# Designing an antibody Fv against cystatin B

The target is cystatin B from Anas.

Target sequence: MLCGGASATKPATSETQKIADEVKPQLEEKEGKTFDVFTAVEYKTQVVAGTNYFIKVHVGNDEFVHLRVFKSLPHENKPLSLHGYQSSKLKHDELTYF

Starting heavy and light chains, each numbered sequentially: VH: DVQLQESGPSLVKPSQTLSLTCSVTGDSVKRRSWSWIRKFPGNRLEYMGFVNSKGSTYYNPSLKSRISITRDTSKNQYYLDLNSVTTEDTATYYCANRTLEYWGQGTLVTVSA VL: DIVLTQSPATLSVTPGNSVSLSCRASQSIEFVLHWYQQKSHESPRLLIKYIDIRESGIPSRFSGSGSGTDFTLSINSVETEDFGMYFCQQVLTDPYTFGGGTKLEIK

In silico complex, binder last:
Amino acid sequence: MLCGGASATKPATSETQKIADEVKPQLEEKEGKTFDVFTAVEYKTQVVAGTNYFIKVHVGNDEFVHLRVFKSLPHENKPLSLHGYQSSKLKHDELTYF
Amino acid sequence: DVQLQESGPSLVKPSQTLSLTCSVTGDSVKRRSWSWIRKFPGNRLEYMGFVNSKGSTYYNPSLKSRISITRDTSKNQYYLDLNSVTTEDTATYYCANRTLEYWGQGTLVTVSA
Amino acid sequence: DIVLTQSPATLSVTPGNSVSLSCRASQSIEFVLHWYQQKSHESPRLLIKYIDIRESGIPSRFSGSGSGTDFTLSINSVETEDFGMYFCQQVLTDPYTFGGGTKLEIK
């Protein structure tokens, strides 16, 4: 549910793509495959003790995945972490909190 | 490391089929999407198409069904066939992955009588 | 197809000076724009992806900027090894398309 500040869904930017690319290896390991196309399309954020990014990523063939990426507080200096994901999504499936 | 190498004839006559092979090392052909690109005299680049990890293909409409991209996963190779070539198909042909991070060395194919 | 127009076609520069190469798209490609370098007798090399993300091993003198339809590759303090062709590419929709290239040559 919405704890802390939550944002509306926004179009992806190159900064969104940097976040997605950083966790791409974690997703590929969990899925057991590589993604040739991995283009962020949109995202939203949720403020926690850090920030959750919920990112819709186009993976080709009109198929999408939704990522939950955790970014810790700046002074904690931890790498981005893939905390969850949903595969086999469609273009118009809305990003949810999961 | 992923490496790609093109092979095939350097000279093809008009109306024949241009056939090229890309040999892939350092990854499995069945795990990725693989593409063909060509560079014309005058430095124009054209993305020709790809074959994906499921064996499905995409072809640039500009090639008007003259193109076929196939693969042989047991040989770790994929192929380009371009039918009914003309002198306008003279170009350097490159194999690459779908999103063009890895490129072969390129092979010049001249189409002339 | 999305047309990418690069300008200038040729850019002459003395090593040590800085340059900017332009790429303009016929319609918005959002942020999905890549830059390639091709030196004589070599295959194209990916320099920058998604406007401004340098590939591993690319010197920091290369940078990208822009959005939507207008994009720029900047090279600060050009070195002799930088001469060659530069291409932009959109990867938003199939077919992927390239610009016509800018030749960077010694003045």

All structures and effects on binding described here are computed rather than measured.

## Step 1: Heavy 31 and 98

Predicted binding after mutating heavy R to M at position 31 and R to F at position 98 is far weaker than for the starting design, which remains the current lead. There, heavy R31 makes a backbone hydrogen bond to target T34, and heavy R98 packs against target D36 and V37. The variant cannot be placed reliably, but losing two positive charges near an aspartate may hurt.

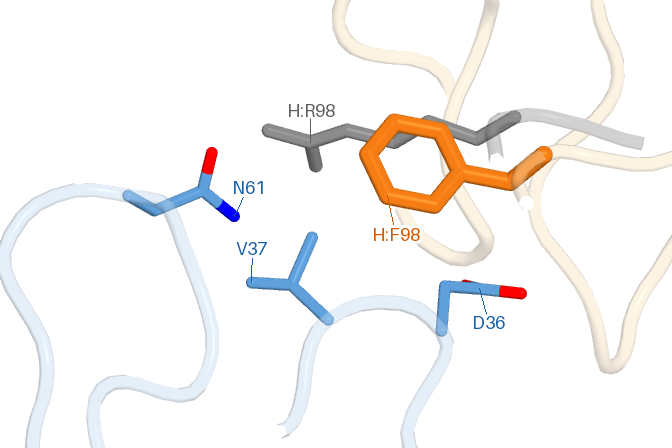
Heavy R to F at position 98, laid onto the earlier pose near target D36, V37 and N61, with the old side chain gray, the new one orange and the target blue. The close-ups each come from a single predicted structure, whose polar contacts are dashed; a bond that most other predictions lack is treated as absent in the text.

## Step 2: Heavy 99 and light 52

The variant with heavy T to L at position 99 and light D to E at position 52 is predicted to underperform the current lead. Heavy T99 hydrogen-bonds to the backbone of target D36, and light D52 to target S14. Leucine lacks a hydroxyl and glutamate may overreach, though the variant's contacts are uncertain.

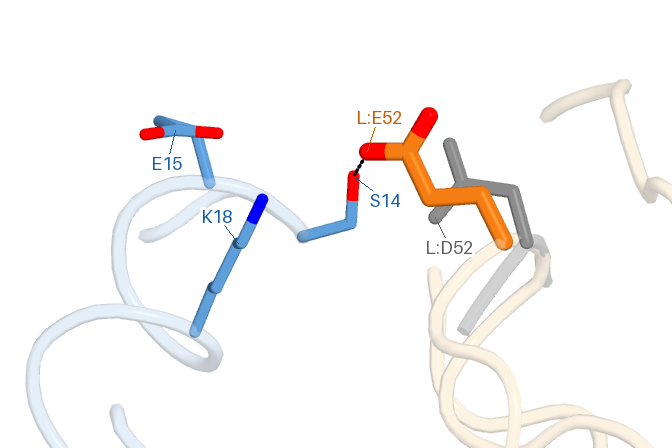
Light D to E at position 52, with target S14, E15 and K18.

## Step 3: Heavy 31 and 33

Mutating heavy R to S at position 31 and S to K at position 33 appears very detrimental to predicted binding. Heavy S33 nestles against target D36, hydrogen-bonding through both backbone and side chain. No dependable pose emerges. Lysine may be too long despite its complementary charge, or the loss of heavy R31 may matter.

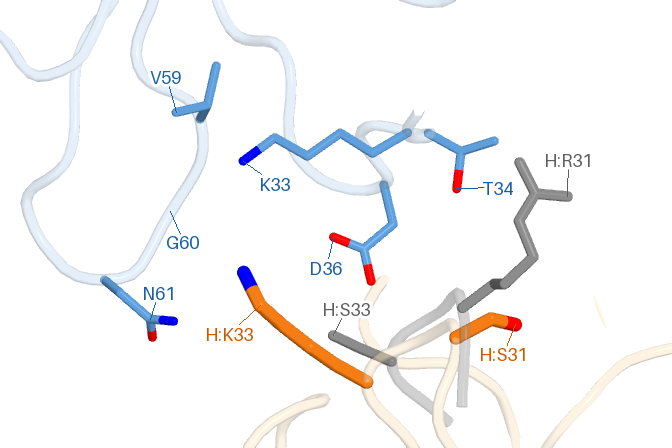
Heavy S to K at position 33 and R to S at position 31, with target K33, T34, D36, V59, G60 and N61.

## Step 4: Light 50

With light Y to W at position 50, the variant is predicted to bind tighter and becomes the current lead. Tyrosine packs only against Q17 in the target's helix. Tryptophan keeps that contact, reaches target T39 on a strand and hydrogen-bonds to target D21. Its larger ring and NH donor plausibly explain the gain.

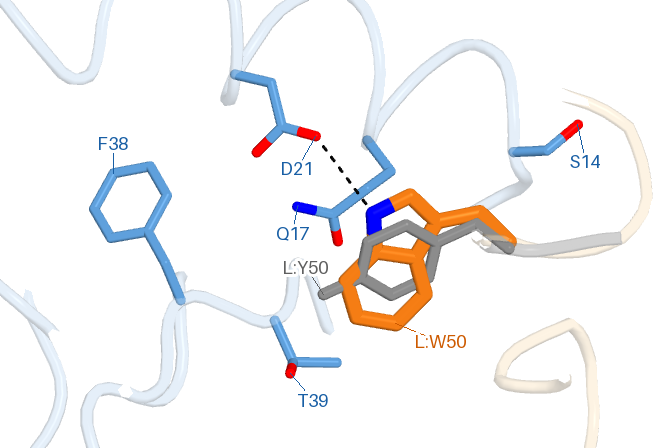
Light Y to W at position 50, with target S14, Q17, D21, F38 and T39.

## Step 5: Heavy 32 and light 53

Modelled binding after mutating heavy R to S at position 32 and light I to L at position 53 is much weaker. In the current lead, heavy R32 grazes target T34 and D36, while light I53 rests against target K18. The variant's pose is unresolved, so either the lost charge or the reshaped packing could be responsible.

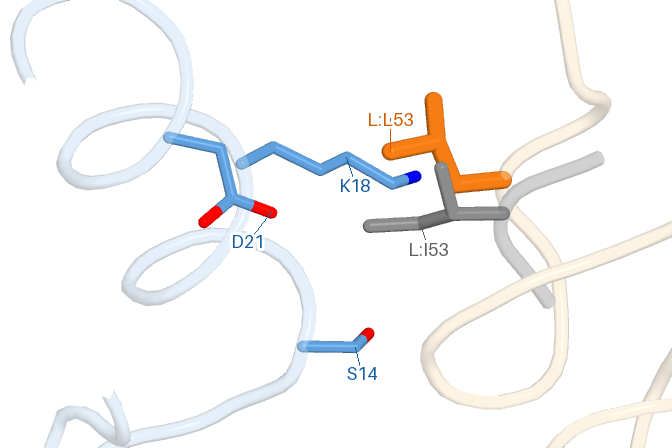
Light I to L at position 53, with target S14, K18 and D21.

## Step 6: Light 31 and 96

The variant with light F to L at position 31 and Y to N at position 96 is expected to fall far short of the current lead. Light F31 covers target A12, T13, S14 and Q17, while light Y96 only brushes target V37. Removing two aromatic rings probably costs packing surface, but there is no reliable pose to confirm it.

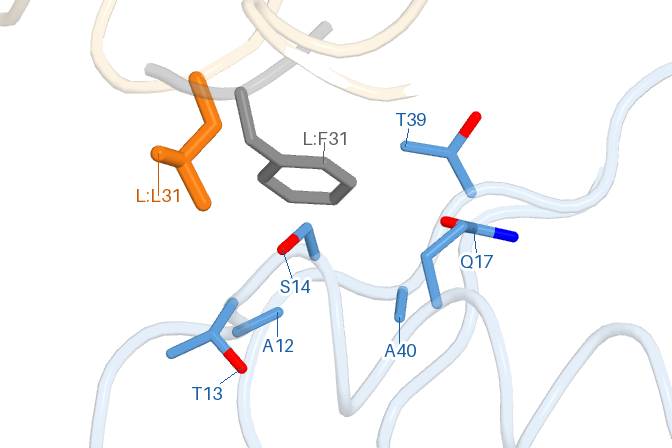
Light F to L at position 31, with target A12, T13, S14, Q17, T39 and A40.

## Step 7: Heavy 98 and light 31

Mutating heavy R to N at position 98 and light F to Y at position 31 looks highly detrimental in the prediction. Asparagine lacks the reach and charge of heavy R98, which lies against target D36. Tyrosine keeps the ring that covers target A12 and its neighbors, adding a hydroxyl. The variant has no convincing placement, and the two effects cannot be separated here.

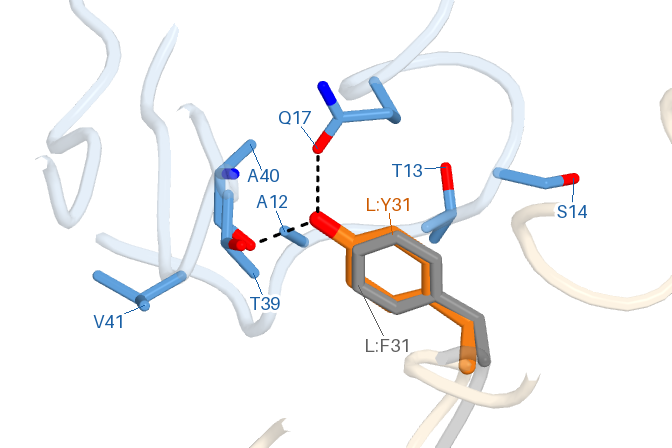
Light F to Y at position 31, with target A12, T13, S14, Q17, T39, A40 and V41.

## Step 8: Heavy 33

Against the current lead, the variant with heavy S to L at position 33 is predicted to bind far more weakly. Serine's close fit to target D36 gives way to an uncertain pose. This mutation alone causes the drop, which could reflect leucine's bulk or the missing hydroxyl.

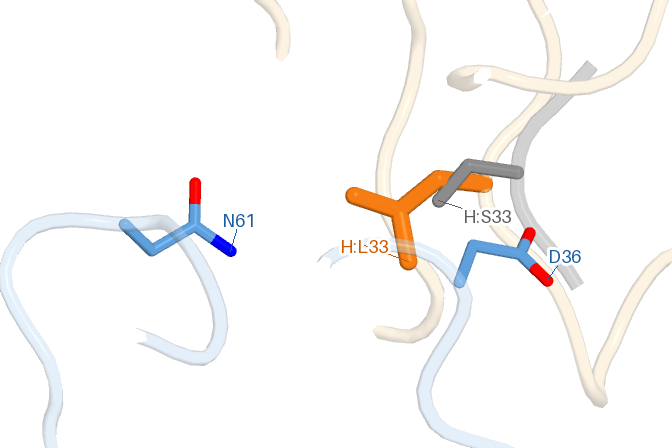
Heavy S to L at position 33, with target D36 and N61.

## Step 9: Heavy 33 and light 30

Predicted binding after mutating heavy S to A at position 33 and light E to Q at position 30 is stronger, and both carry forward. Heavy A33 loses the side-chain hydrogen bond to target D36 but keeps the backbone bond and packing. Light 30 has no consistent target contact before or after.

These contacts do not explain the gain. They do suggest that the hydroxyl is dispensable and that leucine's problem in step 8 is size.

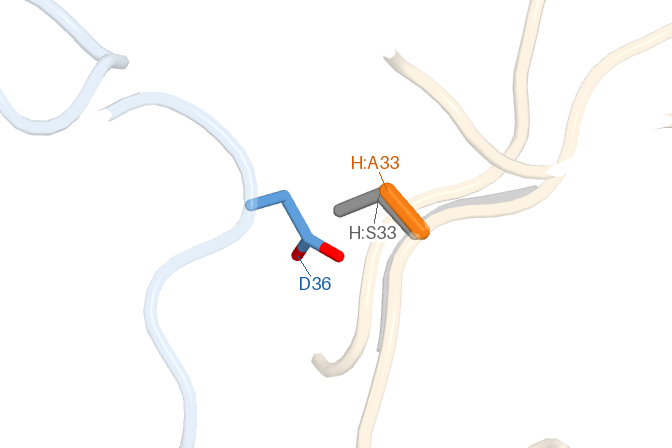
Heavy S to A at position 33, with target D36.

## Step 10: Heavy 32 and light 53

The variant with heavy R to K at position 32 and light I to V at position 53 underperforms the current lead in the prediction. Heavy K32 still skims target T34 and D36, and light V53 still packs against target K18. Both mutations are conservative, and the unchanged contacts leave the loss unexplained.

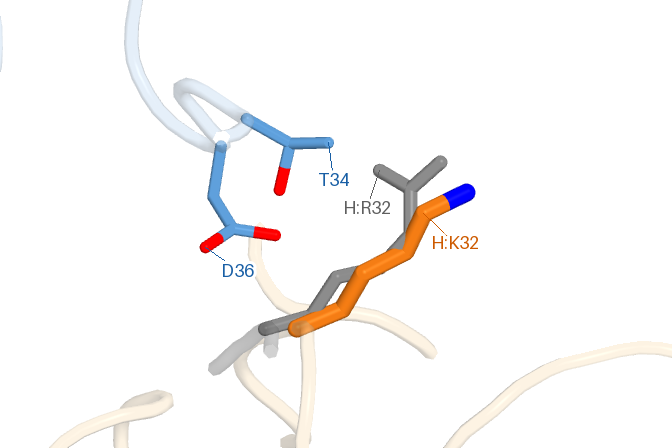
Heavy R to K at position 32, with target T34 and D36.

## Step 11: Heavy 32 and 52

Mutating heavy R to N at position 32 and N to L at position 52 appears to harm modelled binding severely. Heavy R32 lightly touches target T34 and D36, as heavy N52 does target N61. The variant yields no trustworthy pose, but losing a charge and a polar amide may suit this polar surface poorly.

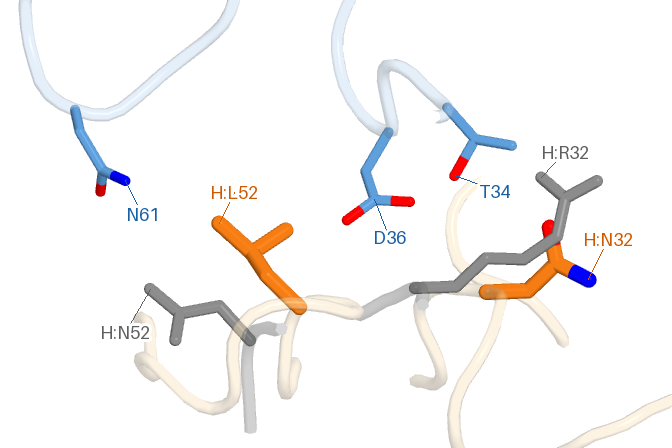
Heavy N to L at position 52 and R to N at position 32, with target T34, D36 and N61.

## Step 12: Heavy 33 and 99

With heavy A to L at position 33 and T to K at position 99, the variant is expected to bind much more weakly than the current lead. Heavy A33 sits against target D36, and heavy T99 now packs against target V37. The new contacts are uncertain. Leucine at heavy 33 is already costly alone in step 8, so little can be inferred about the lysine.

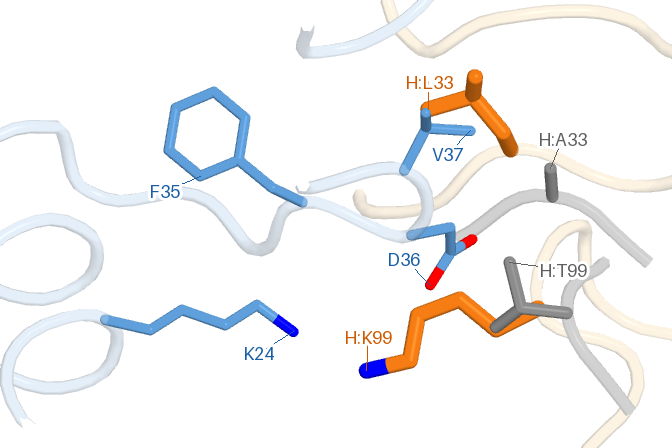
Heavy T to K at position 99 and A to L at position 33, with target K24, F35, D36 and V37.

## Step 13: Heavy 31 and light 91

Computed binding after mutating heavy R to Y at position 31 and light V to P at position 91 is stronger, giving a new current lead. Heavy Y31 keeps the backbone hydrogen bond to target T34, so arginine is not required there. Neither light V91 nor P91 steadily contacts the target. Proline may stiffen its loop, but the contacts do not account for the improvement.

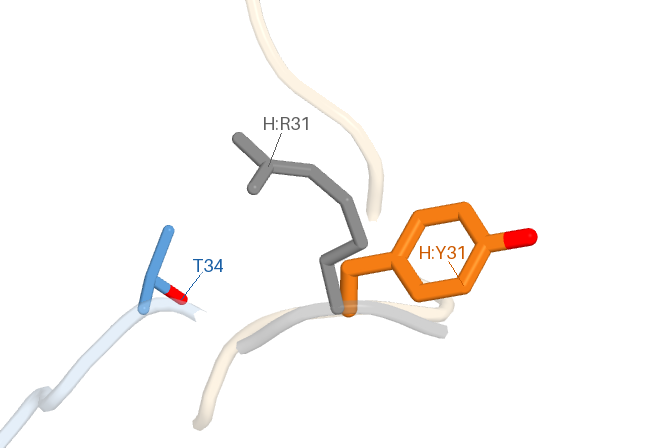
Heavy R to Y at position 31, with target T34.

## Step 14: Heavy 98

The variant with heavy R to I at position 98 is predicted to trail the current lead by a wide margin. Arginine packs against target D36 and V37, whereas the isoleucine variant has no well-defined pose. Together with steps 1 and 7, this single mutation suggests that the position needs arginine's length, charge or both.

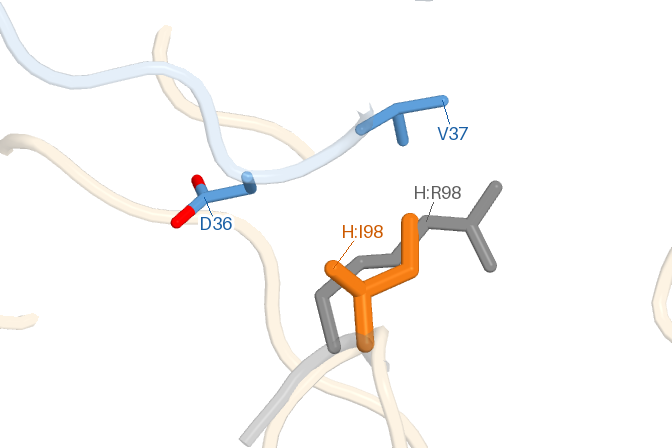
Heavy R to I at position 98, with target D36 and V37.

## Step 15: Light 31 and 51

Mutating light F to Y at position 31 and I to L at position 51 appears beneficial to predicted binding, and both are kept. Light Y31 preserves the packing against target A12, T13, S14 and Q17, and adds hydrogen bonds to target Q17 and the backbone of target A40. Light 51 makes no lasting target contact either way.

The new bonds offer a plausible explanation, although tyrosine is never tested alone. They also hint that the drop in step 7 stems from losing heavy R98.

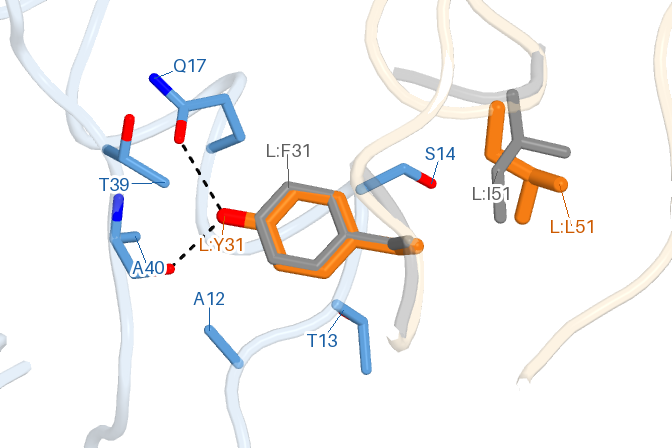
Light F to Y at position 31 and I to L at position 51, with target A12, T13, S14, Q17, T39 and A40.

## The final design

The step 15 variant is the best overall, with a confidently modelled interface and far stronger predicted binding than the start. It carries the mutations from steps 4, 9, 13 and 15.

Final sequences: VH: DVQLQESGPSLVKPSQTLSLTCSVTGDSVKYRAWSWIRKFPGNRLEYMGFVNSKGSTYYNPSLKSRISITRDTSKNQYYLDLNSVTTEDTATYYCANRTLEYWGQGTLVTVSA VL: DIVLTQSPATLSVTPGNSVSLSCRASQSIQYVLHWYQQKSHESPRLLIKWLDIRESGIPSRFSGSGSGTDFTLSINSVETEDFGMYFCQQPLTDPYTFGGGTKLEIK

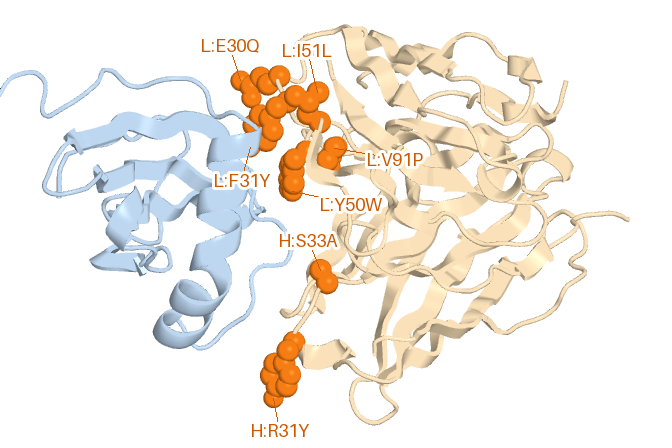
The final complex, with the target pale blue, the binder pale orange and side chains that differ from the start as orange spheres.

## What the target wants

Along the target's loop from T34 to V37, the predictions favor a small residue at heavy 33 and arginine at heavy 98. They also support keeping heavy T99 against target V37, and heavy R32, which forms a salt bridge with target D36 in the final model. Heavy 31 binds through its backbone and accepts tyrosine.

Around the target's helix and neighboring strand, they favor aromatics with polar groups: tyrosine at light 31 and tryptophan at light 50. The tryptophan's packing against target Q17 and T39 persists in the final model, while its bond to target D21 does not. Light D52 and I53 complete this patch at target S14 and K18.

The clearest predicted penalties come from a bulky residue at heavy 33 and from replacing heavy R98. Substitutions at heavy 32 and 99 and light 52 and 53 also fare worse, but are tested only in pairs.